Client: The target is Sb8, with this sequence: MPFPTLEQLKQQCRLDEDTTVEDDLLKTYAQAAIKRAENYLNRRLYEEAVPATDPDGLVVSDDVTLAIMLTVGYWYENREAQSIPMGFKALLEPYRYIPL

The starting antibody Fv, numbered sequentially along each chain, is: VH: EVQLVQSGAEVKKPGASVKVSCEASGYNFTTFDMNWVRQATGQGPEWMGWMNPLYGFSGYAQKFQGRVTLTGDTSISTAYMELSSLRSEDTAVYYCARLIDGDPEEFDDVFDLWGRGTLVTVSS VL: DIVMTQSPSILSASVGDRVTITCRASQTINKYLAWYQQKPAEAPKLLIYKASTLQSGVPSRFSGSGSGTEFTLTISSLQPDDFGIYYCQQDDTATLNFGQGTKVEIK

In silico complex, binder last:
Amino acid sequence: MPFPTLEQLKQQCRLDEDTTVEDDLLKTYAQAAIKRAENYLNRRLYEEAVPATDPDGLVVSDDVTLAIMLTVGYWYENREAQSIPMGFKALLEPYRYIPL
Amino acid sequence: EVQLVQSGAEVKKPGASVKVSCEASGYNFTTFDMNWVRQATGQGPEWMGWMNPLYGFSGYAQKFQGRVTLTGDTSISTAYMELSSLRSEDTAVYYCARLIDGDPEEFDDVFDLWGRGTLVTVSS
Amino acid sequence: DIVMTQSPSILSASVGDRVTITCRASQTINKYLAWYQQKPAEAPKLLIYKASTLQSGVPSRFSGSGSGTEFTLTISSLQPDDFGIYYCQQDDTATLNFGQGTKVEIK
């Protein structure tokens, strides 16, 4: 199942389930937020299992999903300013891969 | 024009609480996180935590966890810092500061706008 | 928390001198370091972010360098307006730790 789902994104942004006019925008925001999360974590995100070819990958937890949803909601409300809310870093920090 | 206006100086006794306000003007209050930084005389700045005005969420530095509460009121574009169980070591100037993303493709968060500071003196 | 350690604590210099201030982080922060200047009775003012990017309106005599754990702020020719206290700050993590400061004073 894709994460976050479009239904979750609409709930985060307080949109009706049957409103589809902004579906492409929400998907674009979600993909951008996922990429920002991967960059901050220094790890690839996977929905179900980390492949053997990428042992540093991370299976998405509820914290990661929430960080992405908060960011999408933040961008939706502040469309002219694409800043990252501090909650994003705070939720992701425990999962960061920092090579020594 | 773009500014953060803080409430006035406070004198408190040990064990009391203090609540400092920070009113934003000249920009959209919900667009940026508000942070609080304190500075005792002769010391470096000490980050206390952040508050997101859009969601009302806050995060705190470990040192202040349990004693500090950061809140906001979007209807009057005002952030608040409340510090409880005051000690003499809490005597400091308390700043609110706006955090911005210095480069949107990177994660460089910087304080571009500061209040003038609020002196809190804790003495018996 | 990441401990930010500055050196020297106090630096005595004359107008026209080249001044170098060092900041060391307790773990890698990549390039995510900012420098602030603070004058008496004022809030800190941002000078440099991303280790080497000059904030708008900051004179070009200020420059920064470094990555990982070692960073420097350089003032190529010290001016009277540059006396004050300088702080580094890491912004790699969700905690925003500051250094203890370097005071630049008249020799």
């Amino acid at each position: 199942m894709p994460f976050p789902t479009l239904e979750q994104l609409k709930q985060q942004c307080r949109l009706d389930e049957d409103t589809t006019v902004e579906d492409d925008l929400l998907k674009t925001y979600a993909q951008a937020a996922i990429k920002r999360a991967e960059n901050y974590l220094n790890r690839r995100l996977y929905e179900e299992a980390v492949p053997a070819t990428d042992p540093d990958g991370l299976v998405v937890s509820d914290d990661v999903t929430l960080a992405i949803m908060l960011t999408v909601g933040y961008w939706y409300e502040n469309r002219e300013a694409q800043s990252i809310p501090m909650g994003f870093k705070a939720l992701l920090e425990p999962y960061r891969y920092i090579p020594l | 024009e773009v500014q953060l206006v803080q409430s006035g100086a406070e004198v408190k006794k040990p064990g009391a609480s203090v609540k400092v306000s920070c009113e934003a003007s000249g920009y959209n209050f919900t667009t940026f996180d508000m942070n609080w930084v304190r500075q005792a005389t002769g010391q470096g700045p000490e980050w206390m935590g952040w508050m997101n005005p859009l969601y009302g969420f806050s995060g705190y530095a470990q040192k202040f966890q349990g004693r500090v509460t950061l809140t906001g009121d979007t209807s009057i574009s005002t952030a608040y810092m409340e510090l409880s169980s005051l000690r003499s070591e809490d005597t400091a100037v308390y700043y609110c500061a706006r955090l911005i993303d210095g480069d949107p493709e990177e994660f460089d968060d910087v304080f571009d706008l500061w209040g003038r500071g609020t002196l809190v003196t804790v003495s018996s | 928390d990441i401990v930010m350690t500055q050196s020297p604590s106090i630096l005595s210099a004359s107008v026209g001198d080249r001044v170098t201030i060092t900041c060391r982080a307790s773990q890698t922060i990549n390039k995510y370091l900012a420098w602030y200047q603070q004058k008496p009775a004022e809030a800190p003012k941002l000078l440099i972010y991303k280790a080497s990017t000059l904030q708008s309106g900051v004179p070009s005599r200020f420059s920064g360098s470094g990555s990982g754990t070692e960073f420097t702020l350089t003032i190529s020719s010290l001016q009277p307006d540059d006396f004050g206290i300088y702080y580094c700050q890491q912004d790699d993590t969700a905690t925003l730790n500051f250094g203890q400061g370097t005071k630049v004073e008249i020799k």

Consultant: All structures and outcomes here come from computation, so they describe predicted interfaces and not measured affinities.

Client: The first candidate combines VH D33N and VL D91T. In CDR-H1, D33 packs against target M86 and hydrogen-bonds to its backbone; in CDR-L3, D91 makes a backbone hydrogen bond to target K89. What happens?

Consultant: Predicted binding is greatly reduced, and no reliable pose emerges. Both changes remove a negative charge, but neither can be singled out. The starting design remains the parent.

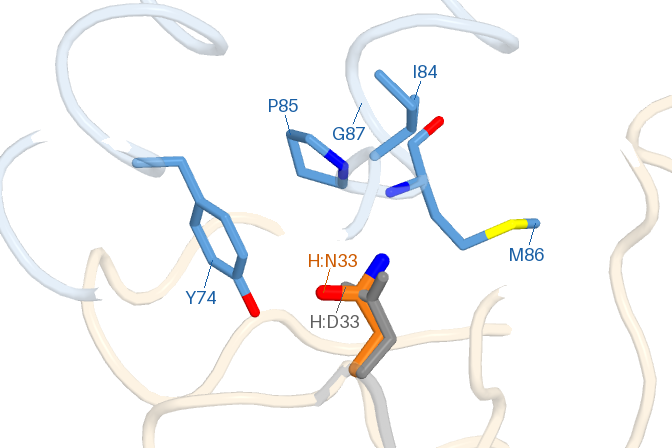
VH D33N near target Y74 and M86, with the old side chain gray, the new one orange and target residues blue. Dashes in these pictures mark polar contacts in a single prediction; the description keeps to bonds found in a majority of the models.

Client: What about VH P104M with VL T93S? P104, in CDR-H3, has a backbone hydrogen bond to target R36, and T93 rests against target E93.

Consultant: The predicted effect is strongly positive, and this becomes the parent. M104 packs against target Y29, W75 and Q82 and bonds backbone to backbone with Q82, while VL S93 makes a backbone bond to target K89. VH G102 and E105 gain backbone bonds to target S83 and R36, though VH T30 loses one to target Y74. VH F107 trades target R36 and N39 for I84.

Flexible methionine plausibly reaches an aromatic patch and offers the backbone NH that proline lacks, though serine may contribute too.

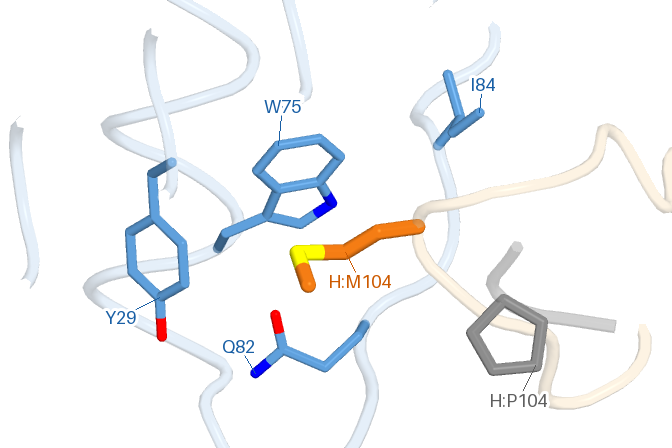
VH P104M beside target Y29, W75, Q82 and I84.

Client: Take VH F107S with VL D91L and D92Q. F107 lies against target Y40, I84, F88 and K89. D91 has its backbone bond to target K89, and D92 forms a salt bridge with target R96.

Consultant: These are predicted to weaken binding severely, leaving no dependable pose. Losing a large hydrophobic ring and a charge pair together could explain it.

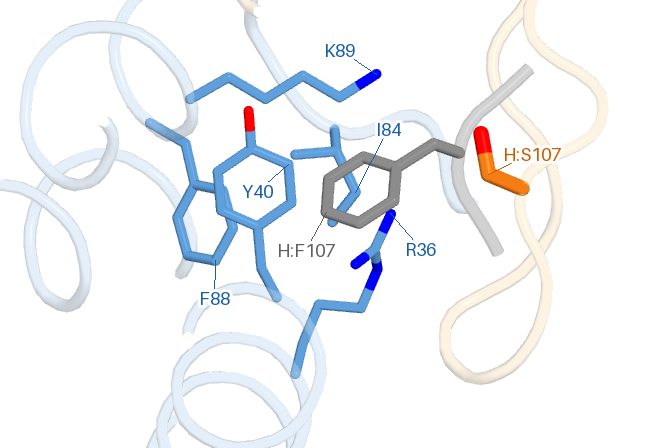
VH F107S among target Y40, I84, F88 and K89.

Client: And VH D33Y with D109L? Both aspartates touch target M86; D33 also bonds to its backbone, while D109 pairs with target K89.

Consultant: Predicted binding is sharply reduced, and the complex cannot be placed confidently. Tyrosine may crowd target M86, and leucine cannot form the salt bridge.

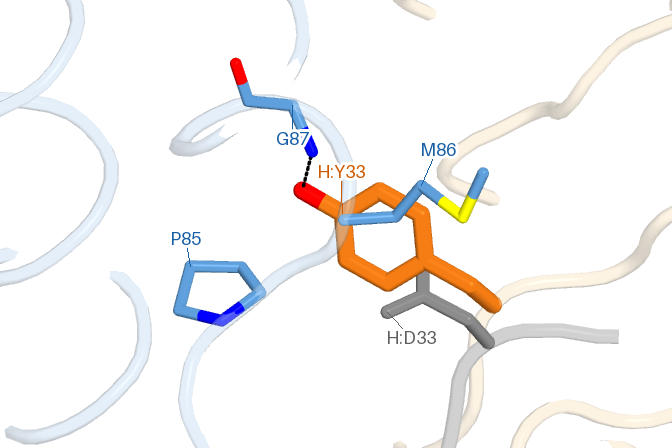
VH D33Y beside target P85, M86 and G87.

Client: Suppose we combine VH F32M, VH D103F and VL A94P. F32 grazes target Y74 and A81, and D103 grazes target Q82, S83 and I84. A94 packs against target K89 and E93, with a backbone bond to Y40.

Consultant: The predicted effect is strongly negative, with no trustworthy pose. Proline might distort the closely engaged CDR-L3 backbone, but the VH changes could also matter.

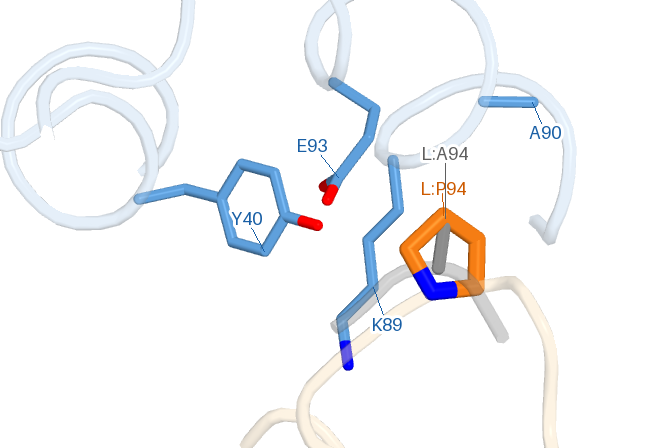
VL A94P near target Y40, K89 and E93.

Client: How do VH F57L, L99P and M104P fare? F57, in CDR-H2, packs against target L70, and L99 against target M86. M104 holds target Y29, W75 and Q82.

Consultant: Predicted binding is reduced. L57 only brushes target L70, and P99 has no lasting contact. P104 keeps target W75 and Q82 but loses Y29 and the backbone bond. Although VH F107 regains target R36, thinner packing at three sites probably outweighs that.

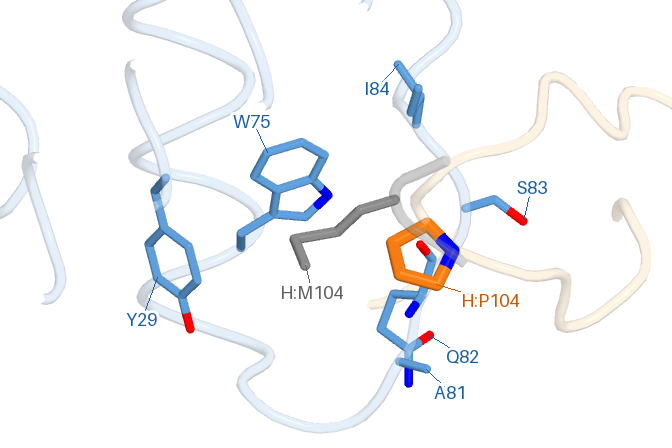
VH M104P near target Y29, W75 and Q82.

Client: What of VH G102P and F107Y? G102 has a backbone bond to target S83, and F107 contacts target Y40, I84, F88 and K89.

Consultant: This pair is predicted to weaken binding. P102 packs against target A81 and S83 without the bond, and Y107 retains only target I84 and K89. VH M104 also loses target Y29, W75 and its backbone bond to Q82, suggesting that the added rigidity or hydroxyl displaces the loop.

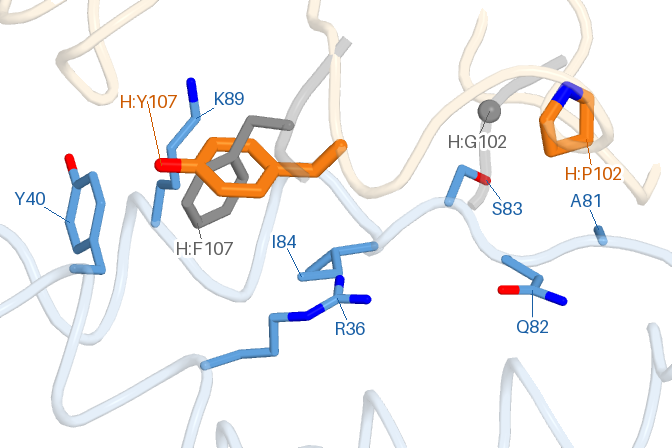
VH G102P and F107Y with target Y40, A81, S83, I84 and K89.

Client: Consider VH L99E and D103N. L99 packs against target M86, while D103 lightly touches target Q82 through I84.

Consultant: The predicted effect is negative and large. E99 merely skims target S83 and I84, N103 skims target R36, Q82 and I84, and VH M104 loses its backbone bond. Replacing a hydrophobic neighbor of target M86 with a charge is the likelier cause.

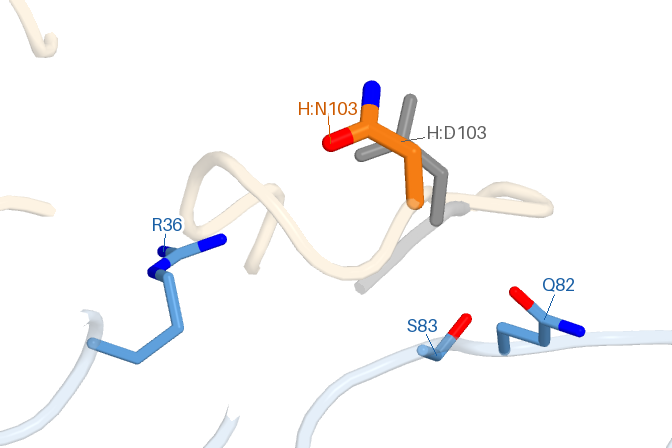
VH D103N near target R36, Q82 and S83.

Client: What about VH D33G, VH F107L and VL A94S? D33 grips target M86, F107 sits against target Y40, I84, F88 and K89, and A94 touches target Y40, K89 and E93.

Consultant: Predicted binding is reduced. L107 keeps all those partners, S94 adds a backbone bond to target E93, and VH N52 gains a bond to the target M86 backbone. However, G33 scarcely reaches M86, VH D109 and VL L96 stop packing against it, and VL S93 loses its bond to target K89. A looser enclosure of M86 may be the cost.

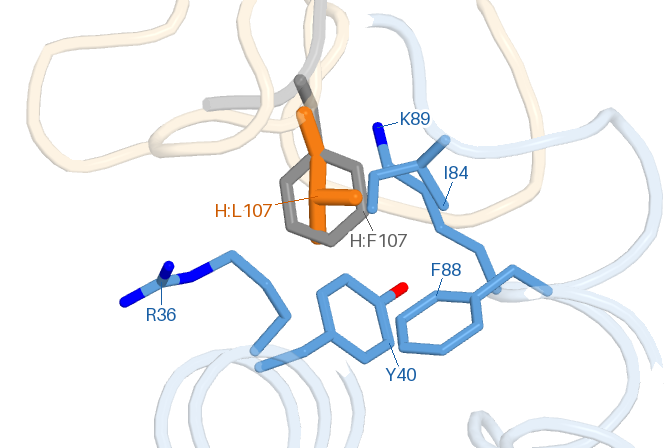
VH F107L among target Y40, I84, F88 and K89.

Client: How about VH F32M with VL Y32H and L96Y? F32 grazes target Y74 and A81, Y32 in CDR-L1 has no consistent contact, and L96 packs against target M86.

Consultant: The set is predicted to weaken binding greatly, and no convincing pose results. Tyrosine may be too bulky beside target M86, although F32M also appears in an earlier sharp loss.

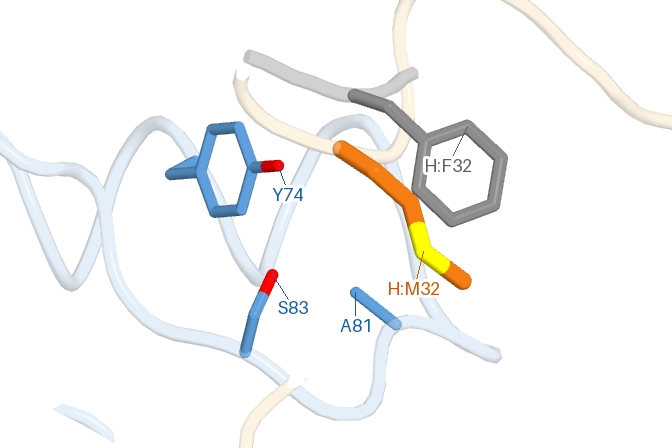
VH F32M near target Y74, A81 and S83.

Client: And VH N35Y with VL D91N? N35 just reaches target M86, and D91 has its backbone bond to target K89.

Consultant: Predicted binding is heavily reduced, with the pose unresolved. Crowding around target M86 is again possible, but the changes cannot be separated.

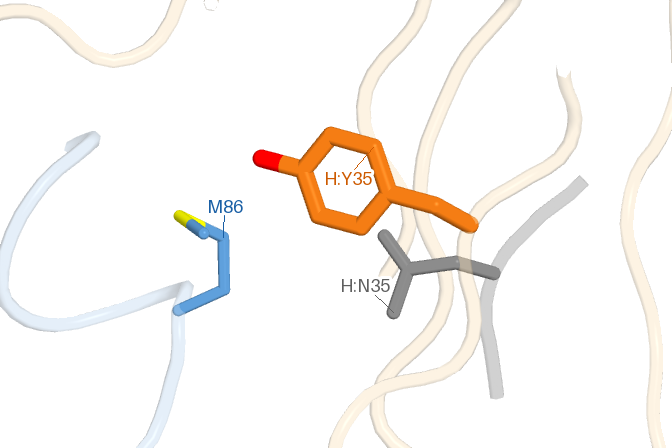
VH N35Y beside target M86.

Client: Take VH D33E and M104G. D33 bonds to and packs against target M86; M104 contacts target Y29, W75 and Q82.

Consultant: The predicted effect is strongly negative, without a credible pose. Glutamate keeps the charge but may overshoot the target backbone, while glycine removes the packing side chain altogether.

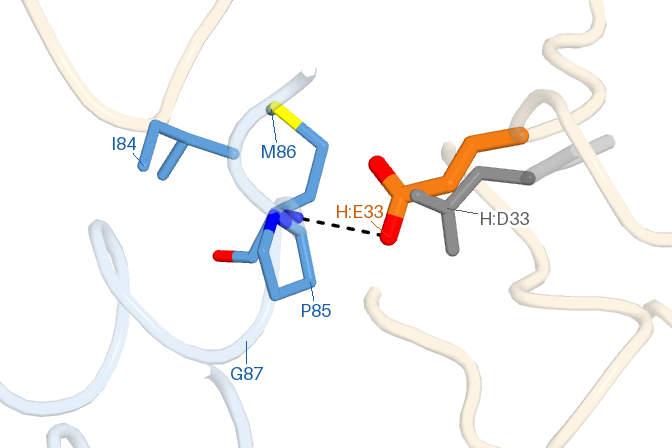
VH D33E near target I84, P85, M86 and G87.

Client: What happens with VH F57Y and VL A94P? F57 rests on target L70. A94 packs against target K89 and E93 and has its backbone bond to Y40.

Consultant: Together they are predicted to weaken binding substantially. Both keep their packing, but P94 lacks the bond to target Y40. VL S93 loses its bond to target K89, and VH Y55 its bond to the target L70 backbone. Both A94P candidates fare poorly, suggesting that proline ill suits this loop position.

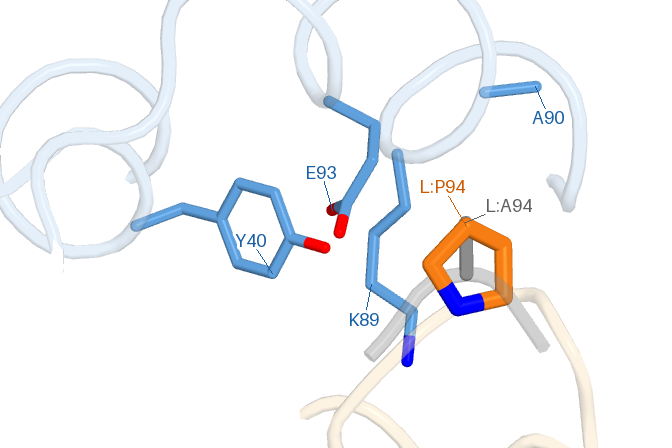
VL A94P with target Y40, K89, A90 and E93.

Client: Consider VH T31A, VH D103N and VL D91Y. T31 has a backbone bond to target Y74, hydrogen-bonds to N78 and packs against N78 and A81. D103 grazes target Q82 through I84, and D91 has its backbone bond to target K89.

Consultant: Predicted binding is improved, and all three enter the parent. A31 keeps the target Y74 bond and N78 packing but gives up the N78 bond, while VH F32 now packs against target A81. N103 still only grazes, and Y91 keeps the backbone bond, so that contact does not need aspartate. These modest shifts do not clearly explain the gain.

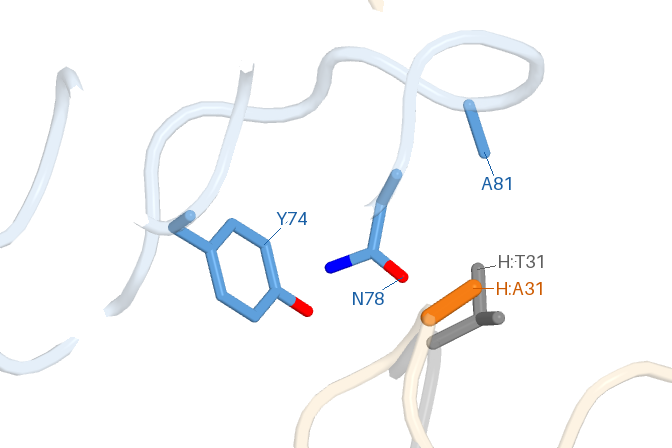
VH T31A near target Y74, N78 and A81.

Client: What about VH N103D, VH M104G and VL D92E? N103 brushes target Q82 through I84, M104 holds target Y29, W75 and Q82, and D92 has both a salt bridge and a backbone bond to target R96.

Consultant: The predicted effect is negative. D103 brushes only target Q82, G104 keeps just its backbone bond to Q82, and E92 keeps just the salt bridge. VH Y55 also stops packing against target Y74. Lost methionine packing probably contributes.

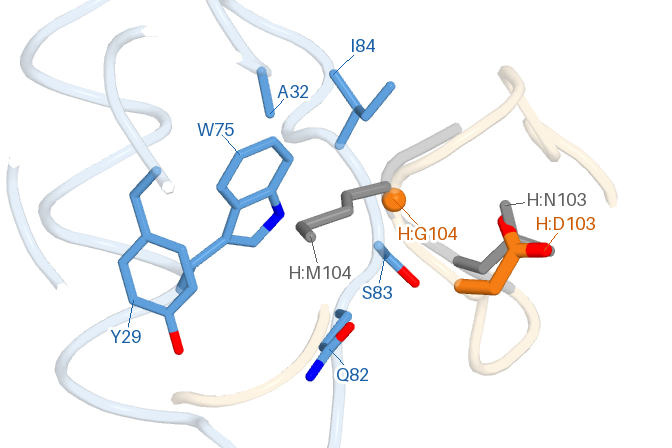
VH N103D and M104G near target Y29, W75, Q82 and S83.

Client: Which design comes out best?

Consultant: The one carrying VH T31A, D103N and P104M with VL D91Y and T93S. Its predicted binding is greatly improved over the start, with moderate confidence in the modelled interface. Its sequence is: VH: EVQLVQSGAEVKKPGASVKVSCEASGYNFTAFDMNWVRQATGQGPEWMGWMNPLYGFSGYAQKFQGRVTLTGDTSISTAYMELSSLRSEDTAVYYCARLIDGNMEEFDDVFDLWGRGTLVTVSS VL: DIVMTQSPSILSASVGDRVTITCRASQTINKYLAWYQQKPAEAPKLLIYKASTLQSGVPSRFSGSGSGTEFTLTISSLQPDDFGIYYCQQYDSATLNFGQGTKVEIK

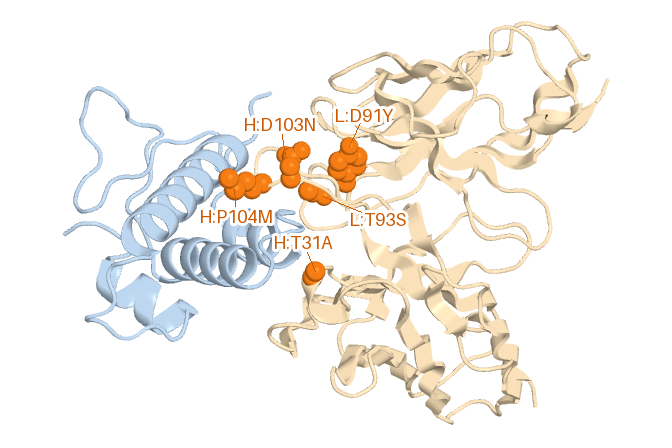
The final complex, with the target pale blue, the binder pale orange and side chains differing from the start as orange spheres.

Client: So what does Sb8 want from a binder?

Consultant: The predictions favor a snug enclosure of target M86 by VH D33, W50, L99 and D109 and VL L96, with the short aspartate at VH 33 bonding to its backbone. They favor methionine at VH 104 against target Y29 and W75, and phenylalanine at VH 107 against target Y40, I84 and F88. VH L54, Y55 and F57 supply hydrophobic and aromatic cover for target L70 and Y74, while acidic VH D109 and VL D92 pair with target K89 and R96.

They disfavor added bulk or lost packing around target M86, a charge at VH 99, glycine at VH 104, and proline at VH 102, VH 104 or VL 94, where backbone bonds matter. Every candidate combines changes, so these preferences remain inferences.